The target is Immunity protein 63 domain-containing protein, from Hymenobacter.

Target sequence: MLALGALEAVVKALGQQLDAPPELLPTFGYNRDFAYPEVRVSQAGYHWVIVERGREEENRVFAQLDELLYQVFESVTFSLASSYELRHRIEGQDSRILLFARQVALLAQLDASWADRCRTKADFYLTGRP

Starting minibinder sequence: SRRRFSFYYMNRNEQLWYRRLKRFLEAGPDSRRARENPLFQELLRIYREAKGEEDPDEFYRAARELLEENGISPPEVNAIFESFLR

Predicted starting complex, target first:
Amino acid sequence: MLALGALEAVVKALGQQLDAPPELLPTFGYNRDFAYPEVRVSQAGYHWVIVERGREEENRVFAQLDELLYQVFESVTFSLASSYELRHRIEGQDSRILLFARQVALLAQLDASWADRCRTKADFYLTGRP
Amino acid sequence: SRRRFSFYYMNRNEQLWYRRLKRFLEAGPDSRRARENPLFQELLRIYREAKGEEDPDEFYRAARELLEENGISPPEVNAIFESFLR
Repeated sequence: MLALGALEAVVKALGQQLDAPPELLPTFGYNRDFAYPEVRVSQAGYHWVIVERGREEENRVFAQLDELLYQVFESVTFSLASSYELRHRIEGQDSRILLFARQVALLAQLDASWADRCRTKADFYLTGRP
Repeated sequence: SRRRFSFYYMNRNEQLWYRRLKRFLEAGPDSRRARENPLFQELLRIYREAKGEEDPDEFYRAARELLEENGISPPEVNAIFESFLR
């Protein structure tokens, strides 16, 4: 299990690999409130925490580093892909198609299994569209 | 099937974005930069009107429409509005 400082270094290196603005990364061991995501490490594992109005509204615990990193970078790449889709919108096409394709491509730069996991989720959303 | 633009049906990433946006609109109205920013003011108007409605999703629907019309994503607008609180 990584200590928080080592986890922070890993997350920042992956963010740099994506050329992601630092503002898209979570904080490490402190909160910014306003539902800004925070990452913590405890004996229970790795935490994804959302604080709002001074209260922990969410505290998801992951036993495996890989699961926590996927949570972080699924979120980061969704944000990058959302901005990309808005700038490259295809008239008459479901905007989620381009968004998810971009998100999967970004995740593939980091980890092929993350890209595969994201692709499966995206296929589910697109086939379940009303 | 009908798709509602409901907070219940939004992707968790999108839910987080709009929770943050709402918080900035609650915290920032007295900031000079917020007062001078037309997008902040229009979103604030939408937020205040939505609080009078019984449909909890009215803010999210209207805010999304406005942001799309302005060519800006929720993460981008949140970064701008966060700067108003500094």

Every structure and outcome here was computed from a predicted interface rather than measured in an assay.

## Design 1: R20F and E68K

The binder received R20F in helix 1 and E68K in helix 4, and predicted affinity fell sharply. In the parent, here the starting design, R20 hydrogen-bonded to the backbone of target F34 and lay against target A35 and Y36, while binder E68 grazed target R89. Phenylalanine cannot make that hydrogen bond, and lysine would bring a positive charge toward an arginine. Either could have hurt, but the variant could not be placed reliably on the target, and the two effects could not be separated.

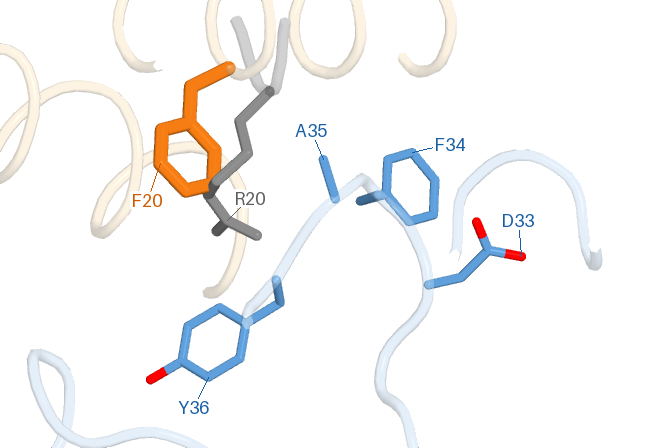
R20F laid onto the parent's pose, with the old side chain in gray, the new one in orange and target D33, F34, A35 and Y36 in blue. Dashes in these pictures mark polar contacts in a single prediction; a bond that most other predictions lack is treated as absent in the text.

## Design 2: F24W

Predicted binding was weaker with F24W in helix 1. Binder F24 had rested against target F34, and the tryptophan reached both F34 and Y36. The binder shifted, so that its R20 gained a hydrogen bond to the backbone of target A35 while its L85 lost contact with target F34. The larger ring may have gained its extra contact at the expense of the fit elsewhere.

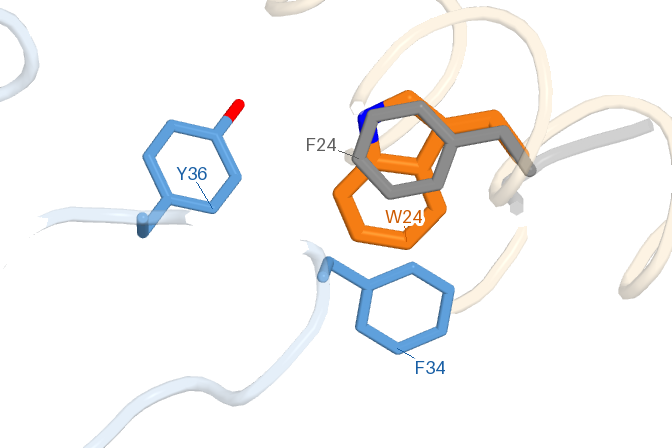
F24W with target F34 and Y36.

## Design 3: N13W

N13W, early in helix 1, was predicted to be damaging. Binder N13 had hydrogen-bonded to target E74 and S75 and packed against S75 and F78. Tryptophan kept the E74 bond and spread across target W48, Q71, E74, S75 and F78, but lost the bond to S75. A small amide that can both donate and accept hydrogen bonds seemed to suit this site better than a broad ring.

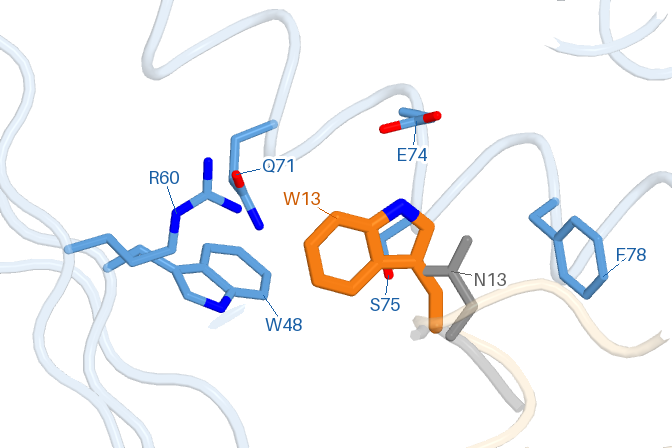
N13W among target W48, R60, Q71, E74, S75 and F78.

## Design 4: R23Y

With R23Y in helix 1, predicted binding was much weaker. Binder R23 had lain along target F34, E52 and R53, close to the like charge of R53. Tyrosine removed that apparent repulsion, still touched F34 and R53, and hydrogen-bonded to E52. These contacts did not readily explain so large a loss, although a positive charge near target E52 may have been worth more than it cost beside R53.

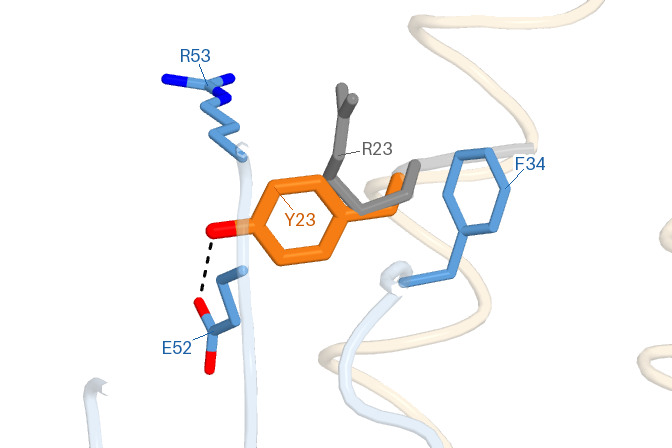
R23Y beside target F34, E52 and R53.

## Design 5: N13H and G71I

Pairing N13H in helix 1 with the loop mutation G71I made predicted affinity fall steeply. In the parent, N13 bonded to target E74 and S75, and G71 only brushed target L86. No dependable pose emerged for the variant. Histidine may have missed the hydrogen-bond geometry of asparagine, or the branched isoleucine may have strained a loop that relied on glycine's flexibility.

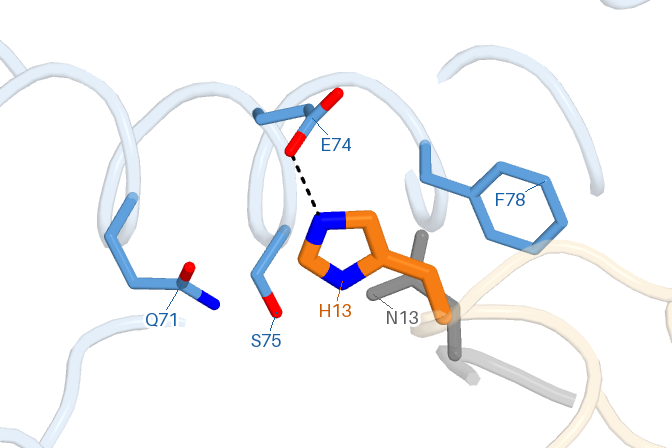
N13H with target Q71, E74, S75 and F78.

## Design 6: P75D

P75D in helix 5 was predicted to be highly damaging. Binder P75 had sat against target S79, whereas the aspartate met target L24, a hydrophobic partner poorly suited to a charge. The binder moved and made new contacts: Y8 with target R96, R12 with target R60, and a salt bridge from R64 to target E85. However, its N11 left target F78 and its N13 lost the bonds to target E74 and S75. A change in helix 5 thus appeared to loosen the hold of helix 1.

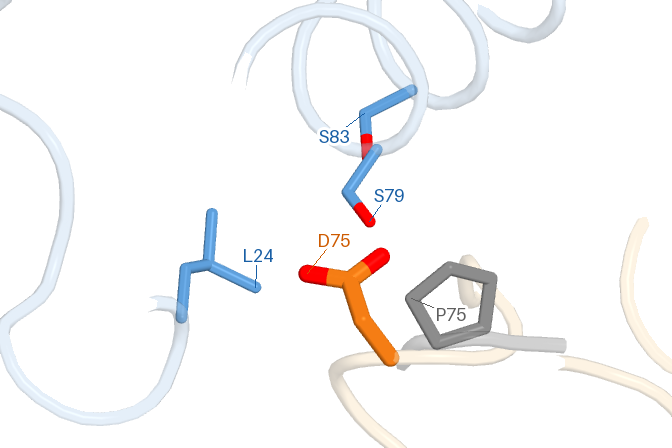
P75D near target L24, S79 and S83.

## Design 7: R20N and F24L

Two helix 1 mutations, R20N and F24L, together gave far weaker predicted binding. Binder R20 had engaged target F34, A35 and Y36, but the shorter asparagine touched target E52 instead. Leucine made no lasting contact where binder F24 had met target F34. The binder adopted a different pose, plausibly because it lost two holds on the same target loop, though neither mutation could be blamed alone.

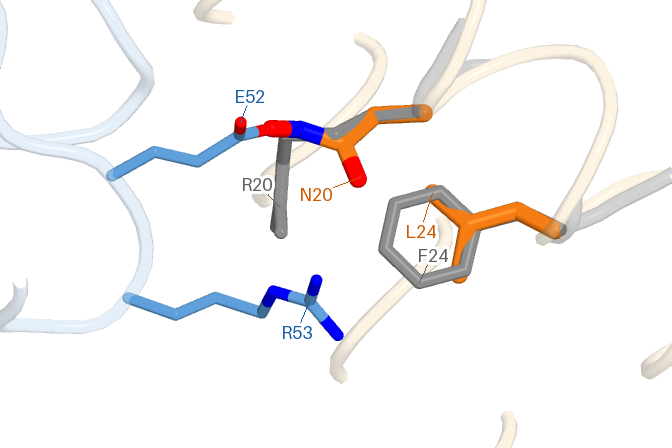
R20N and F24L with target E52 and R53, the parent laid onto the new pose.

## Design 8: Y9K

Predicted affinity rose with Y9K, in the loop before helix 1, and this design became the parent. Binder Y9 had made no persistent contact, and the lysine only grazed target Y125. Nearby, binder Y8 gained contact with target R96 and binder R12 with target R60. Both contacts had also appeared with P75D, so they did not by themselves explain the improvement.

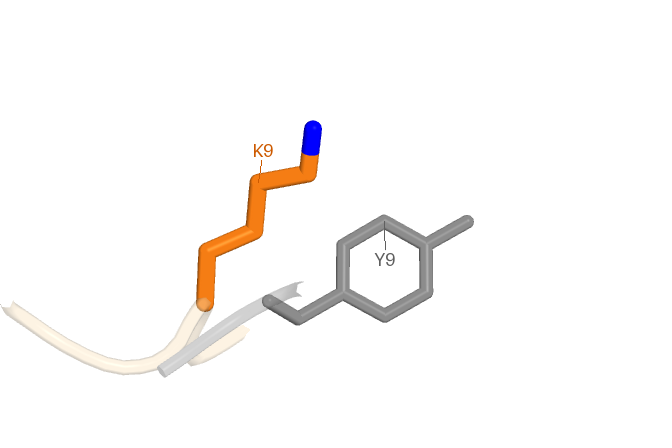
Y9K, with no target residue close enough to be drawn.

## Design 9: N13Y and R20A

Adding N13Y and R20A to helix 1 of the Y9K parent lowered predicted affinity greatly. In that parent, N13 bonded to target E74 and touched F78. Binder R20, although near the like charge of target R32, bonded to the backbone of target F34 and leaned on A35 and Y36. The variant's placement was too uncertain to assign contacts. Alanine lacks arginine's reach and tyrosine is much bulkier than asparagine, so both polar anchors may have been disturbed.

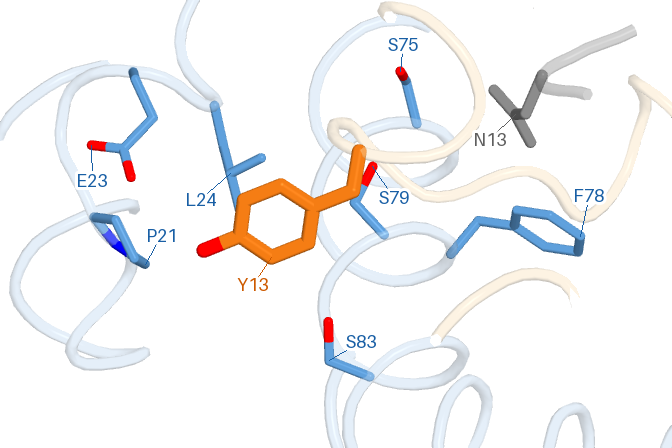
N13Y laid onto the parent's pose, with target residues including L24, S75, F78 and S79.

## Design 10: R12P

R12P, at the start of helix 1, weakened predicted binding. Binder R12 had formed a salt bridge with target E58 and lain against target R60 despite their like charges. Proline kept no steady contact, and binder Y8 also came away from target R96. Losing the long, charged side chain was a likely cause, though proline may also have altered the local backbone.

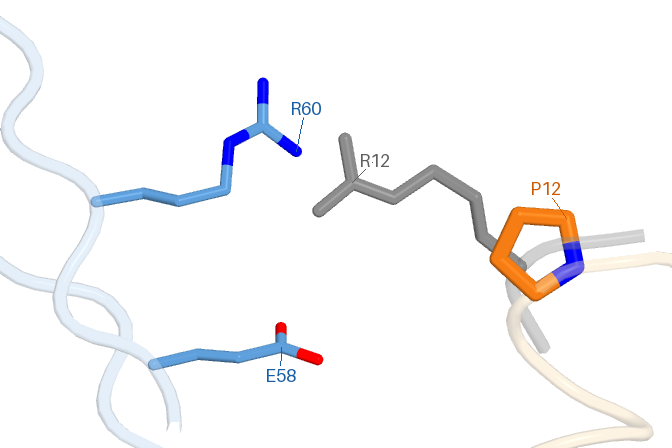
R12P with target E58 and R60.

## Design 11: F24Y and A79P

F24Y in helix 1 and A79P in helix 5 together made predicted binding stronger, and both joined Y9K in the parent. Tyrosine rested on target F34 as phenylalanine had. Binder A79 had had no regular partner, whereas proline packed against target E23. The contacts of binder Y8 with target R96 and binder R12 with target R60 disappeared, and binder R20 no longer sat close to the like charge of target R32. The new proline contact or the eased repulsion could have helped, but this design alone could not divide the credit between the mutations.

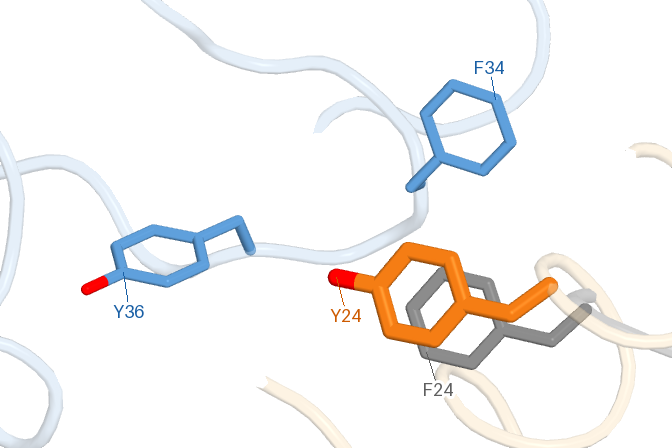
F24Y beside target F34 and Y36.

## Design 12: P74I

Predicted affinity dropped sharply with P74I in helix 5. Neither proline nor isoleucine made a sustained contact there, yet the binder shifted. Its L16, A27 and P75 lost their contacts with target A35, F34 and S79, respectively, while its Y8, N11 and R12 picked up target R96, Y125 and R60. The rigid P74 probably acted indirectly, by shaping the start of helix 5.

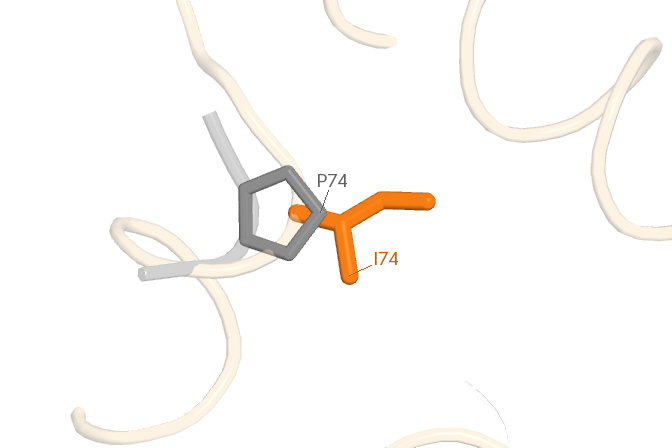
P74I, with no target residue near enough to show.

## Design 13: A27Q

A27Q, late in helix 1, was predicted to be tolerated, leaving modelled affinity about the same, and the parent was kept. Glutamine touched target F34 as alanine had. The pose shifted, and binder R23 gained a salt bridge to target D33, while binder R19 lost its bridges to target E52 and E58 and binder L16 left target A35. These changes may have roughly cancelled.

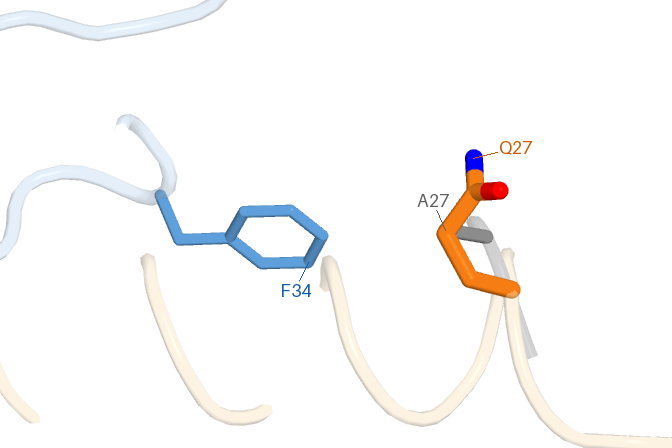
A27Q with target F34.

## Design 14: P75Q

Predicted binding was far weaker after P75Q in helix 5. Glutamine preserved the proline's contact with target S79 and added a hydrogen bond to target S83, but binder S73 lost its own bond to S83 and binder A27 left target F34. New contacts from binder Y8 and the K9 backbone to target R96, and from binder N11 to target Y125, did not compensate. Taken with P75D, this suggested that the position depended on proline's compact ring and constrained backbone.

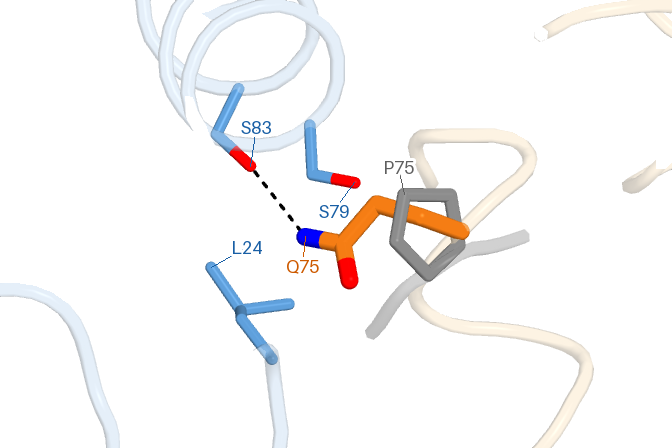
P75Q near target L24, S79 and S83.

## Design 15: Y8L and G28Y

The loop mutation Y8L, combined with G28Y at the end of helix 1, was predicted to be severely damaging. Neither position had held a steady contact in the parent. Leucine now brushed target R96 and tyrosine lay against target F34, while the binder's K9 backbone bonded to target R96 and its N11 met target Y125. Binder N13, however, lost its hydrogen bonds to target E74 and S75. That loss may have outweighed the additions, although it could not be traced to either mutation.

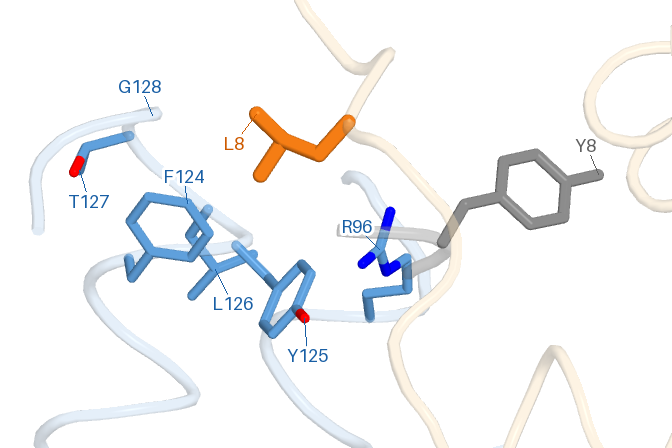
Y8L with target residues including R96, F124 and Y125, the parent laid onto the new pose.

## Design 16: P79A

P79A restored the original alanine in helix 5, and predicted affinity fell a long way. The proline's contact with target E23 vanished, and alanine found no steady partner. The binder gained a K9 backbone hydrogen bond and an E14 salt bridge to target R96, along with contact between its N11 and target Y125. Because binder Y24 remained, this reversal isolated the value of P79 and suggested that A79P had driven the gain in design 11, through packing, backbone shape or both.

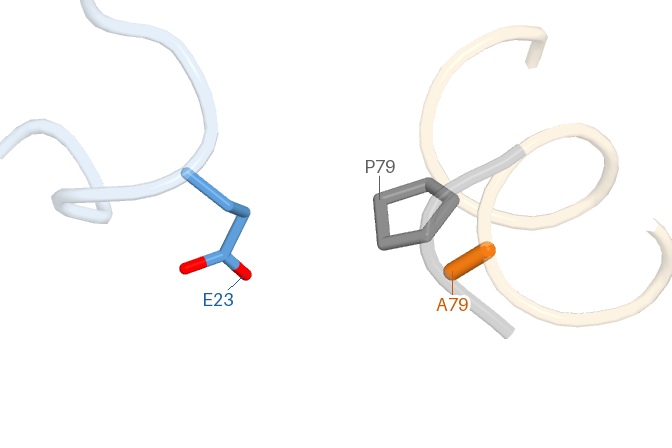
P79A with target E23.

## The best design

Design 11 was the best overall. It carried Y9K, F24Y and A79P, had a confidently modelled interface and was predicted to bind more strongly than the starting design.

Final sequence: SRRRFSFYKMNRNEQLWYRRLKRYLEAGPDSRRARENPLFQELLRIYREAKGEEDPDEFYRAARELLEENGISPPEVNPIFESFLR

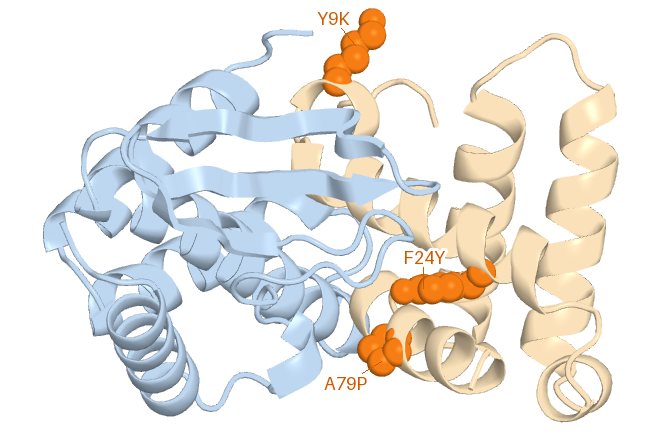
The whole final complex, with the target in pale blue, the binder in pale orange and the side chains that differ from the start as orange spheres.

## What the predictions favored

Binder helix 1 carried most of the interface. The predictions favored a small hydrogen-bonding asparagine at position 13, facing target E74 and S75, and long, positive arginines at 12, 20 and 23. In the final model, R20 lay on target A35 and Y36, and R23 formed a salt bridge with target E52. Against target F34, a single aromatic ring suited binder position 24, and position 27 accepted alanine or glutamine. Binder L16 packed against target A35, P37 and I50, binder W17 covered target F78, S79 and S82, and binder R19 and E26 added salt bridges, but none of these four was varied.

In helix 5, the predictions favored prolines at binder positions 74, 75 and 79: the first apparently for shape, the others against target S79 and E23. Around them, binder E68, E76 and E82 paired with target R89, R87 and R32, though their individual worth was not isolated. Lysine was preferred to tyrosine at binder position 9, for no clear structural reason.

The predictions argued against replacing those prolines or the arginines at 12, 20 and 23, putting aromatic rings at 13, or enlarging 24 to tryptophan. Extra contacts with target R96 and Y125 were a poor guide, since they often accompanied weaker predicted binding when established contacts were lost.